Student: The target is the DUF7041 domain-containing protein from Petrolisthes cinctipes: MENQTTSPAVYGPPPPFVGDSPDIWIIQLDLYFARAQIAQQEVKFQTAVSLLPAHHVMEFIDMIRDPSVQAYDELCGALRSLLGKSTEENLRSILAAQQLGDRKPS

The starting antibody Fv, numbered sequentially along each chain, is: VH: QVQLKQSDAELVKPGASVKISCKASGYGFLITRTHWVKQKPEQGLDWIGYILAVVGTVKYNEKFKDKVTLTADKSSSTASMHLNSLTSEDSAVYFCKRKILLKDYWGQGTTLTVSS VL: DILMTQSHKFMSTSVGDRVSITCKASQDVSDYLAWYQQKPGRSPKVLIYSASNRYTGVPDRFTGSGSGTDFTLTISNVQSEDLTDYFCQQNYGGHLTFGVGTKLELK

In silico complex, binder last:
Amino acid sequence: MENQTTSPAVYGPPPPFVGDSPDIWIIQLDLYFARAQIAQQEVKFQTAVSLLPAHHVMEFIDMIRDPSVQAYDELCGALRSLLGKSTEENLRSILAAQQLGDRKPS
Amino acid sequence: QVQLKQSDAELVKPGASVKISCKASGYGFLITRTHWVKQKPEQGLDWIGYILAVVGTVKYNEKFKDKVTLTADKSSSTASMHLNSLTSEDSAVYFCKRKILLKDYWGQGTTLTVSS
Amino acid sequence: DILMTQSHKFMSTSVGDRVSITCKASQDVSDYLAWYQQKPGRSPKVLIYSASNRYTGVPDRFTGSGSGTDFTLTISNVQSEDLTDYFCQQNYGGHLTFGVGTKLELK
């Protein structure tokens, strides 16, 4: 029996959602899919959605209910675009506060 | 209150180009697909394609890929459909539609008449 | 493309009757099927989503059933305002296709 249940897909759970760093989570999830030899958009999408907290499921409910053939790529793009800016802004804010630079009023 | 407001009816000459717009109010413009649908009398409904504004993803029905260009303006929450090289076969009512929080919304329709 | 076939372009009925409108997909679309009502000169109105789920505000007399390739919209206790056009729409994979419609007429 050459096919043990040792496939990377059976292997360890997919990475838990990291809302503060959606780019990092998507990288980890893509590495998981590569190890598990999962390439189909539908499977990737269903896996990613299963890891989202309820408030994101609600936010993206229309993509989830009516997935396209590129559903995973569309979800990932939406996550990066809507949540990634918030993460990047937070990092900039932390760095700016440590440097004590001038802040321009509007 | 979610609404889809389409631009007014157009009367144009063959060979011209036209832009039909669909302005969305309320949340969801960025993260829901805006679909475009053509309806001719007695011929039913033809799906033209969709645009997902947050990413800029566009998907076209092969039948319309050389006729139509879909765009979206995030700042005005407006999706637009550009039709080129108009002929009488392009005369129809065009609808935009979106599903927002599980409810389907259709624009009021824009009648395009292509007449010599 | 996934073809959506409605076998009857016209159906005759009477107020109070039960009528069933059928829709067949050329391939398996799971439950990615909606039913619409359209009155002349109006935008389509969704009645059923995901094959069997009634939208809020749609009367109980409208029922959707089926999955895969064969779908049915049933109207029990037909009312005079129900005598109009009905069509199905699949959205499997984000590519929409529509049935040509069934006009429900007074017998």

Tutor: All structures and outcomes here are computed predictions about the interface, not measurements.

Student: Would you expect heavy-chain R33Y + V55I to loosen the hold on the target?

Tutor: No, the predicted hold tightens. Heavy-chain Arg33 formed a salt bridge with target Glu74 and a hydrogen bond to the Asp66 backbone. Tyr33 instead hydrogen-bonds to Glu74 and rests against it and Met63. Heavy-chain Ile55 keeps valine's contact with target Gly77 and also reaches Glu74. Closer packing may outweigh the lost charge pair. This mutant becomes the incumbent, the design to beat.

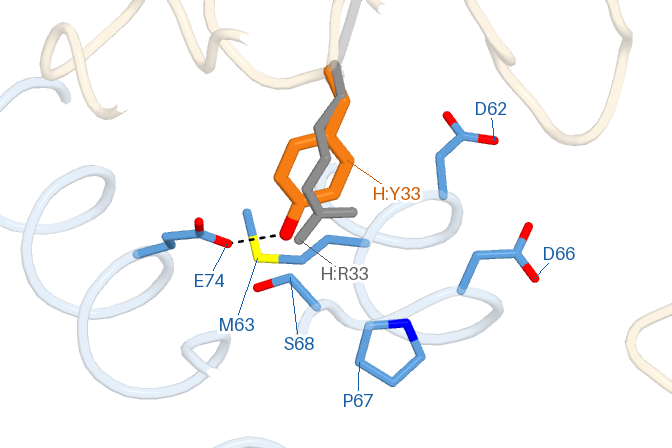
Heavy-chain R33Y near target Met63, Asp66 and Glu74, with the old side chain gray, the new orange and target residues blue. Throughout, dashed lines are the polar contacts of just the one model drawn; a bond that most other predictions lack is treated as absent in the text.

Student: Suppose someone swapped in heavy-chain Y33L + Y50F + I100T. Would that be an upgrade?

Tutor: No, a large predicted downgrade, with no reliable placement on the target. Both tyrosines hydrogen-bonded to target Glu74, and heavy-chain Tyr50 also to Ser68 and Gln70. Losing their hydroxyls probably matters more than changing heavy-chain Ile100, which only grazed target Asp62.

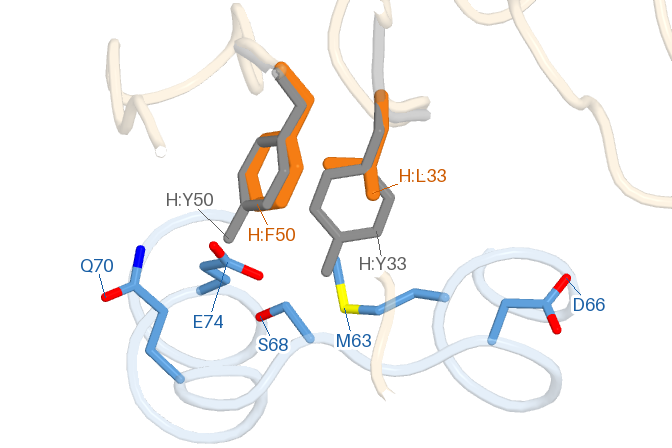
Heavy-chain Y33L + Y50F on the incumbent's pose, near target Ser68, Gln70 and Glu74.

Student: What consequence does heavy-chain Y27N + V54G + L101I have?

Tutor: Predicted binding becomes much weaker, and the pose is uncertain. Heavy-chain Val54 sat against target Ala78 and Leu82, a nonpolar patch glycine cannot cover. Heavy-chain Leu101 bonded to target Asp62 through its backbone, which branching might disturb, while Tyr27 only brushed target Glu59.

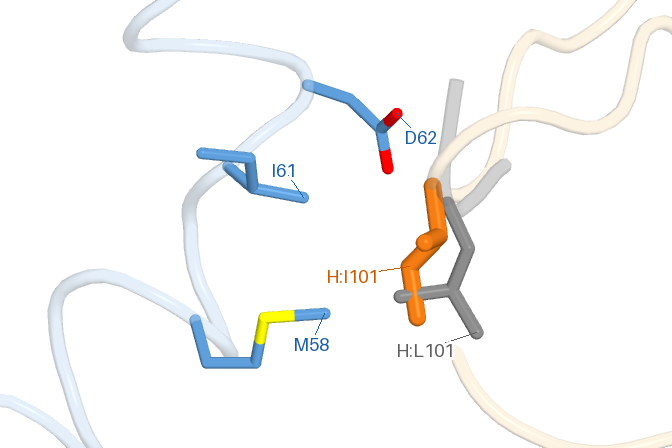
Heavy-chain L101I on the incumbent's pose, near target Met58, Ile61 and Asp62.

Student: Predict the outcome of heavy-chain Y33T + K99Y with light-chain G94V.

Tutor: Complex formation is predicted to be strongly disfavoured, and no dependable pose emerges. Heavy-chain Lys99 paired with target Asp66, and tyrosine lacks its charge. The heavy-chain Tyr33 ring goes too, and valine adds bulk where light-chain Gly94 skimmed target Pro67 and Ser68. Any of these could contribute.

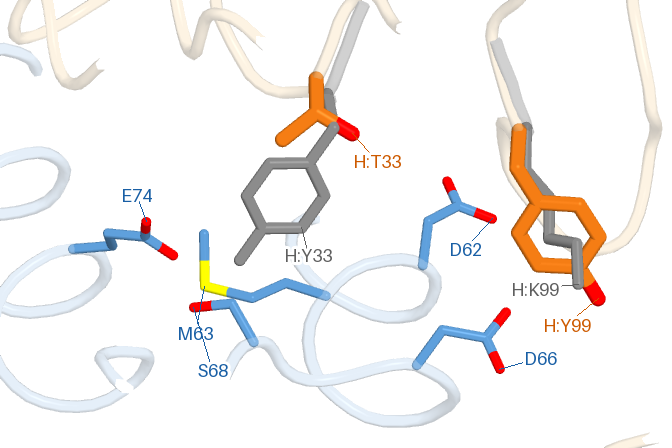
Heavy-chain Y33T + K99Y on the incumbent's pose, near target Met63, Asp66 and Glu74.

Student: Pick the word for heavy-chain Y33T + I100L: stronger or weaker?

Tutor: Much weaker, as modelled. Heavy-chain Thr33 makes no lasting contact where tyrosine met target Met63 and Glu74, and heavy-chain Tyr50 loses Ser68 and Gln70. Heavy-chain Leu100 grazes target Asp62 as isoleucine did. Threonine has a hydroxyl, but apparently lacks the reach.

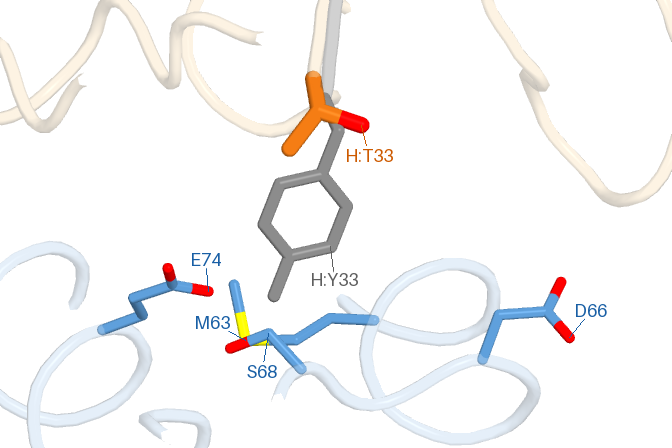
Heavy-chain Y33T near target Met63, Ser68 and Glu74.

Student: Does heavy-chain Y33E + I55L with light-chain G93L improve or spoil binding?

Tutor: It is predicted to spoil it badly, leaving no trustworthy pose. Heavy-chain Glu33 would bring negative charge toward target Glu74, and Leu55 would reshape the contact with Glu74 and Gly77. Light-chain Gly93 shared a backbone hydrogen bond with target Val69, in a geometry leucine may not tolerate.

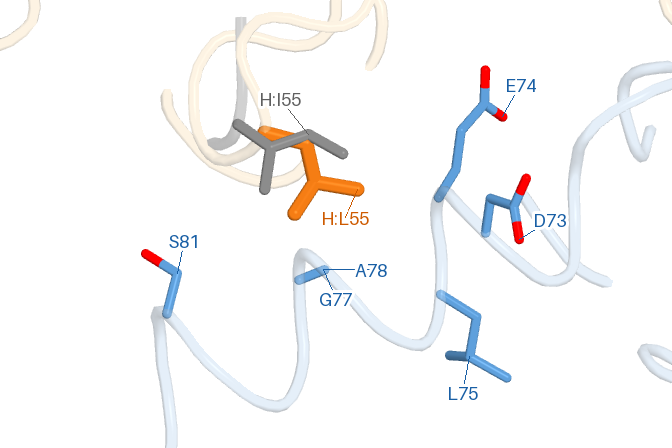
Heavy-chain I55L on the incumbent's pose, near target Glu74 and Gly77.

Student: Would heavy-chain L30A + I55P with light-chain N91D loosen the hold?

Tutor: Yes, the predicted hold loosens greatly, and the placement is doubtful. Light-chain Asn91 hydrogen-bonded to target Asp66, which would probably repel aspartate. Proline could distort the loop where heavy-chain Ile55 met target Glu74 and Gly77. Heavy-chain Leu30 had no consistent contact to lose.

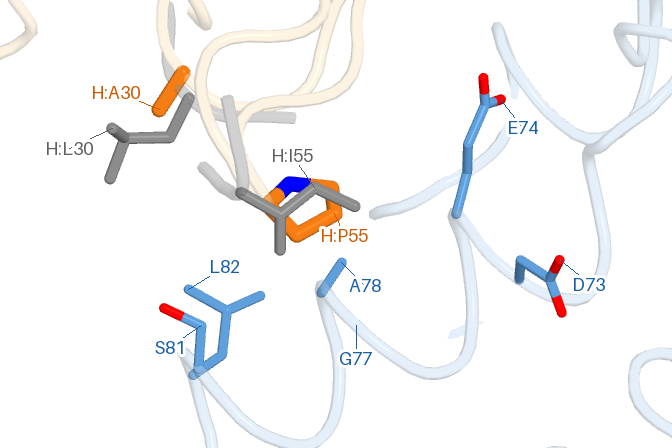
Heavy-chain L30A + I55P near target Glu74, Gly77 and Leu82.

Student: Would heavy-chain V58I + L102F with light-chain N91Y be an upgrade?

Tutor: No, a predicted downgrade. Light-chain Tyr91 still touches target Asp66 but lacks asparagine's hydrogen bond, a plausible cost. Heavy-chain Phe102 preserves leucine's contacts with target Ile61, Asp62 and Arg65, while Ile58 loses valine's faint touch on target Gln70.

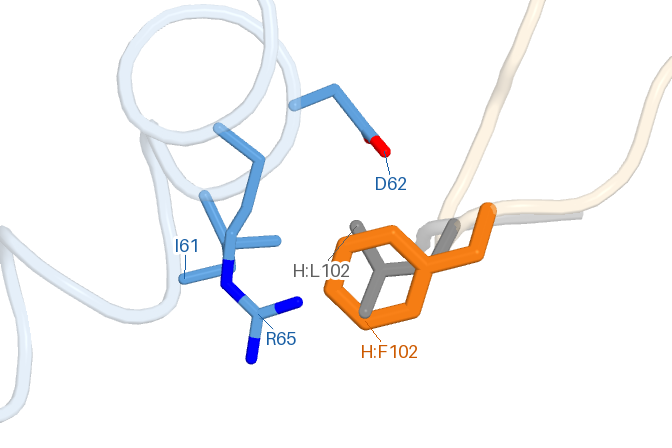
Heavy-chain L102F near target Ile61, Asp62 and Arg65.

Student: What does heavy-chain I31L + I100V + L102G do to binding?

Tutor: Predicted binding becomes weaker. Heavy-chain Leu31 keeps target Glu59 and Phe60 and adds Leu82, and Val100 remains marginal at Asp62. But heavy-chain Gly102 gives up the packing against target Ile61 and Arg65 and the backbone bond to Asp62, which probably outweighs that gain.

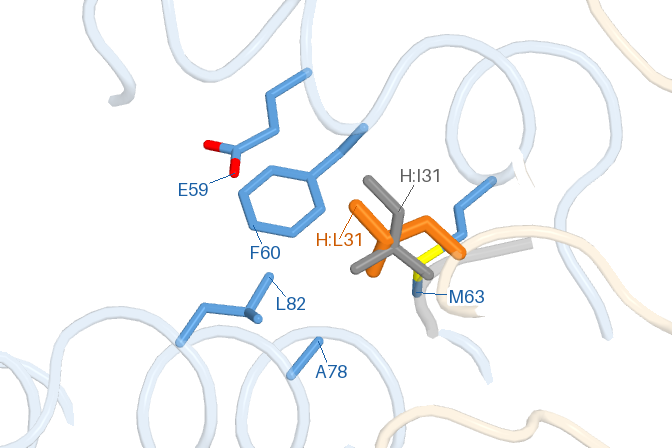
Heavy-chain I31L near target Glu59, Phe60 and Leu82.

Student: Predict how heavy-chain L52R with light-chain Y32R affects complex formation.

Tutor: It is predicted to be disfavoured. Heavy-chain Arg52 keeps leucine's contacts with target Met63 and Glu74 and forms a salt bridge to Glu74. Light-chain Arg32, replacing a barely engaged tyrosine, pairs with target Asp66 and bonds to the Arg65 backbone, but sits near that residue's positive charge. Meanwhile heavy-chain Tyr33 trades its Met63 contact and Glu74 bond for the Asp66 backbone, and heavy-chain Ile31 shifts from Glu59 to Met63 and Ala78. Repulsion and rearrangement may cost more than the salt bridges return.

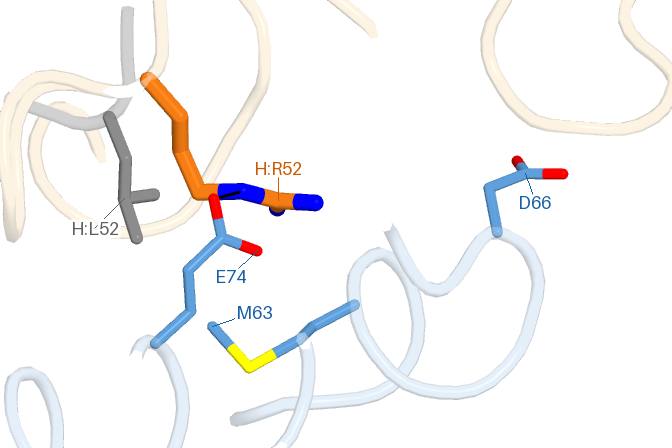
Heavy-chain L52R near target Met63, Asp66 and Glu74.

Student: Stronger or weaker for heavy-chain I31F + I55Q with light-chain G94A?

Tutor: Far weaker in the prediction, without a credible pose. Phenylalanine may crowd target Glu59 and Phe60, where heavy-chain Ile31 fitted, and Gln55 puts a polar group where isoleucine lay against target Glu74 and Gly77. Light-chain Ala94 could also strain its loop beside target Pro67.

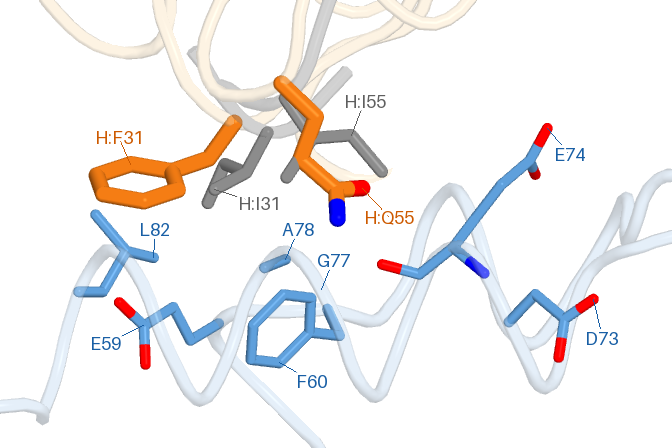
Heavy-chain I31F + I55Q on the incumbent's pose, near target Glu59, Phe60, Glu74 and Gly77.

Student: Does heavy-chain T32S + I55N with light-chain Y32F improve or spoil binding?

Tutor: It is expected to spoil it. Heavy-chain Ser32 loses threonine's contact with target Asp62, and Asn55 leaves Glu74, merely skimming Gly77, Ala78 and Ser81. Heavy-chain Ile31 and Tyr50 also lose target Glu59 and Ser68, respectively. Light-chain Phe32 settles against target Pro67, apparently too little compensation.

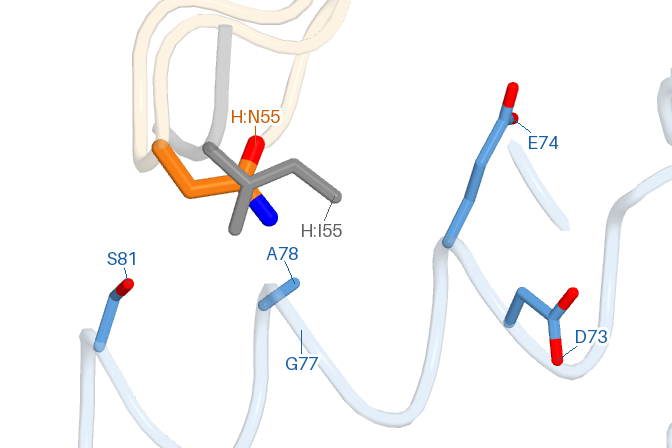
Heavy-chain I55N near target Glu74, Gly77, Ala78 and Ser81.

Student: Would heavy-chain T32V + L102G with light-chain G94S loosen the hold?

Tutor: Yes, sharply, according to the prediction. Heavy-chain Val32 only brushes target Asp62, and Gly102 again loses leucine's grip on Ile61, Asp62 and Arg65. With serine beside it, light-chain Gly93 loses its backbone bond to target Val69, suggesting that this loop depends on glycine at 94.

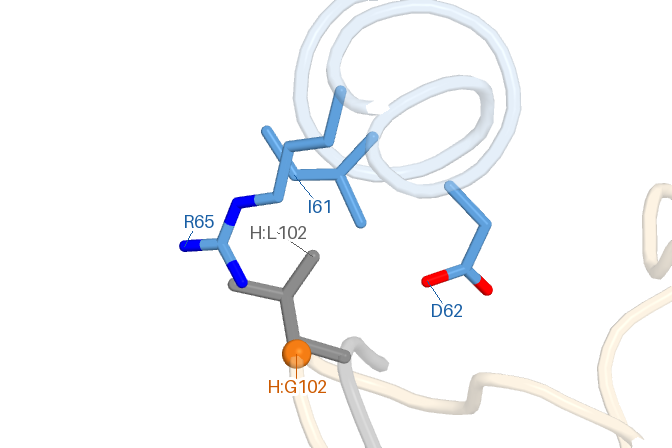
Heavy-chain L102G near target Ile61, Asp62 and Arg65.

Student: Suppose someone swapped in heavy-chain V54I + T57S with light-chain Y92L. An upgrade?

Tutor: Yes, a predicted upgrade. Heavy-chain Ile54 keeps target Ala78 and Leu82 and extends to Ser81. Heavy-chain Ser57 retains threonine's contact with target Glu74 and adds hydrogen bonds to it and Gln70, perhaps because its hydroxyl turns more freely. Light-chain position 92 has no lasting contact either way. This mutant is the new incumbent.

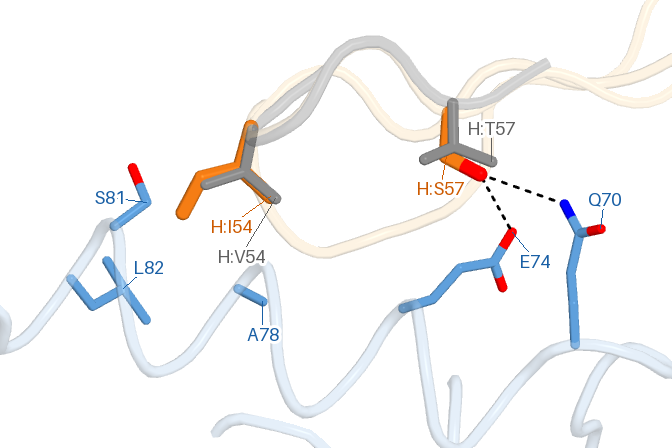
Heavy-chain V54I + T57S near target Gln70, Glu74, Ala78, Ser81 and Leu82.

Student: What consequence does heavy-chain V58T + I100V with light-chain H95L have?

Tutor: Predicted binding becomes stronger. Heavy-chain Thr58 bonds through its backbone to target Gln70, which valine only grazed. Light-chain Leu95 makes a nonpolar contact with target Val69 that histidine lacked. Heavy-chain position 100 stays marginal at target Asp62. The credit cannot be divided, and these changes all pass into the incumbent.

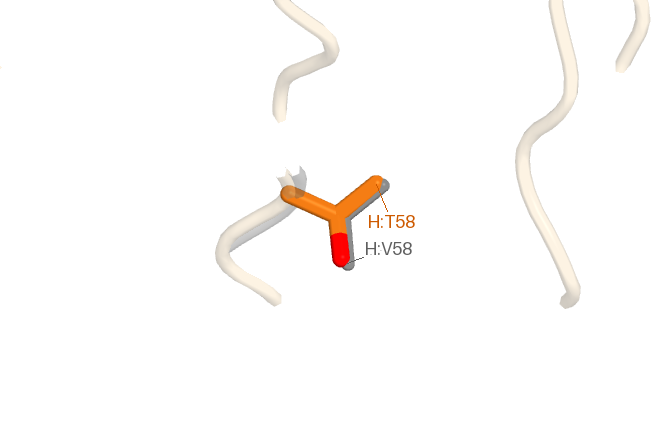
Heavy-chain V58T, with no target residue near enough to draw.

Student: Predict the outcome of heavy-chain I55E + S57W with light-chain Y32F.

Tutor: Complex formation is predicted to be heavily disfavoured. The binder shifts, and none of the new residues holds a contact. Heavy-chain Glu55 may be repelled by target Glu74, and Trp57 puts a bulky ring where serine bonded to Gln70 and Glu74. Light-chain Tyr32 had only skimmed the target.

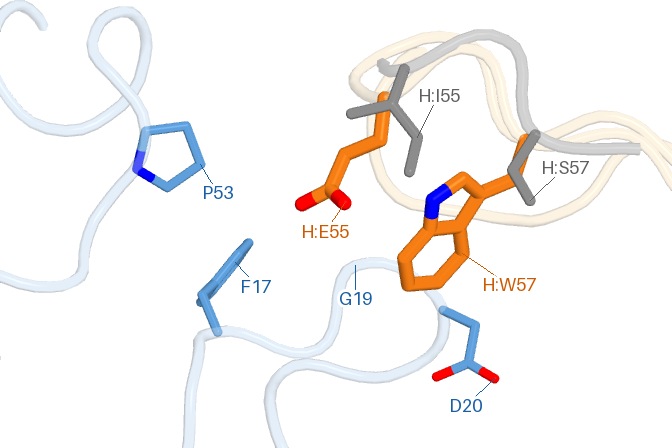
Heavy-chain I55E + S57W with the incumbent laid onto the mutant's pose, near target Phe17, Gly19, Asp20 and Pro53.

Student: Stronger or weaker for heavy-chain Y50K with light-chain G94W?

Tutor: Much weaker, as computed, with no convincing pose. Lysine might pair with target Glu74, but is unlikely to reproduce heavy-chain Tyr50's ring packing and bonds to Ser68, Gln70 and Glu74. Light-chain Trp94 may also crowd target Pro67 and Ser68.

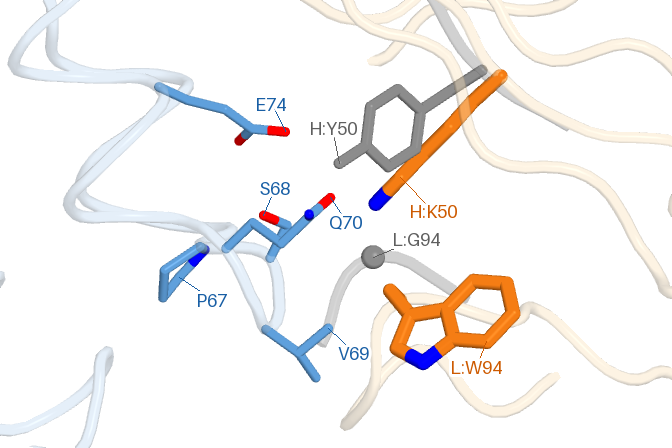
Heavy-chain Y50K and light-chain G94W near target Pro67, Ser68, Gln70 and Glu74.

Student: Does heavy-chain Y33F + K59G with light-chain G94P improve or spoil binding?

Tutor: It is predicted to spoil it severely, leaving the pose unresolved. Heavy-chain Phe33 keeps the ring but cannot hydrogen-bond to target Glu74. Heavy-chain Lys59 only brushed target Val69 and Gln70. Light-chain Pro94 could constrain the loop that meets Val69, so the hydroxyl alone cannot be blamed.

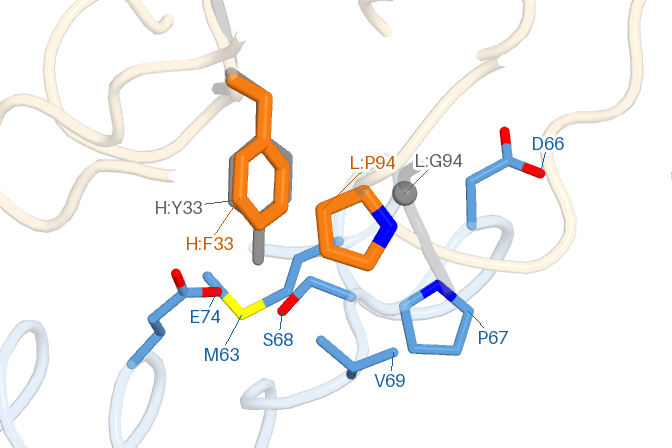
Heavy-chain Y33F and light-chain G94P on the incumbent's pose, near target Met63, Pro67, Val69 and Glu74.

Student: Which design is best overall?

Tutor: The incumbent, carrying heavy-chain R33Y + V54I + V55I + T57S + V58T + I100V and light-chain Y92L + H95L. It is predicted to bind far better than the start, with a confidently modelled interface: VH: QVQLKQSDAELVKPGASVKISCKASGYGFLITYTHWVKQKPEQGLDWIGYILAIIGSTKYNEKFKDKVTLTADKSSSTASMHLNSLTSEDSAVYFCKRKVLLKDYWGQGTTLTVSS VL: DILMTQSHKFMSTSVGDRVSITCKASQDVSDYLAWYQQKPGRSPKVLIYSASNRYTGVPDRFTGSGSGTDFTLTISNVQSEDLTDYFCQQNLGGLLTFGVGTKLELK

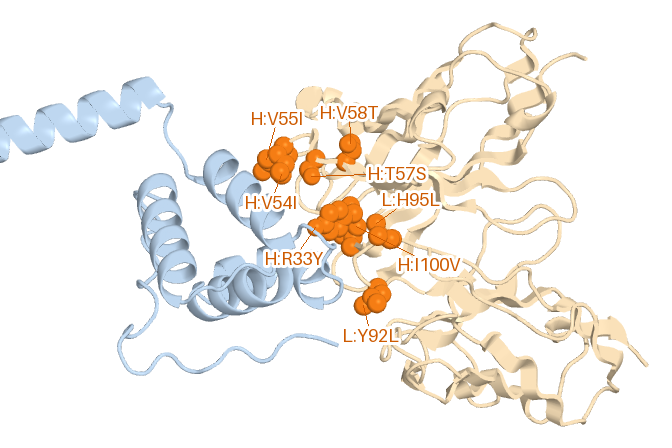
The final complex, with the target pale blue, the binder pale orange and changed side chains as orange spheres.

Student: What does this target want from a binder?

Tutor: The predictions favour hydroxyls around target Glu74, supplied by heavy-chain Tyr33, Tyr50 and Ser57, with nonpolar packing alongside. Heavy-chain Leu52, Ile54 and Ile55 cover target Met63 and the helix from Glu74 to Leu82, while heavy-chain Ile31, Thr32 and Leu102 meet target Glu59 to Asp62 and Arg65. Target Asp66 suits a positive charge at heavy-chain 99 and an amide at light-chain 91. Backbone bonds tie heavy-chain 101 and 102 to target Asp62, heavy-chain Thr58 to Gln70, and light-chain Gly93 to Val69, which light-chain Leu95 also touches.

The predictions disfavour acids near target Asp66 or Glu74, losing either heavy-chain tyrosine there, glycine at packing positions, and replacing light-chain Gly93 or Gly94. Extra salt bridges bring no assured gain. Since every mutant combines changes, these preferences remain inferences.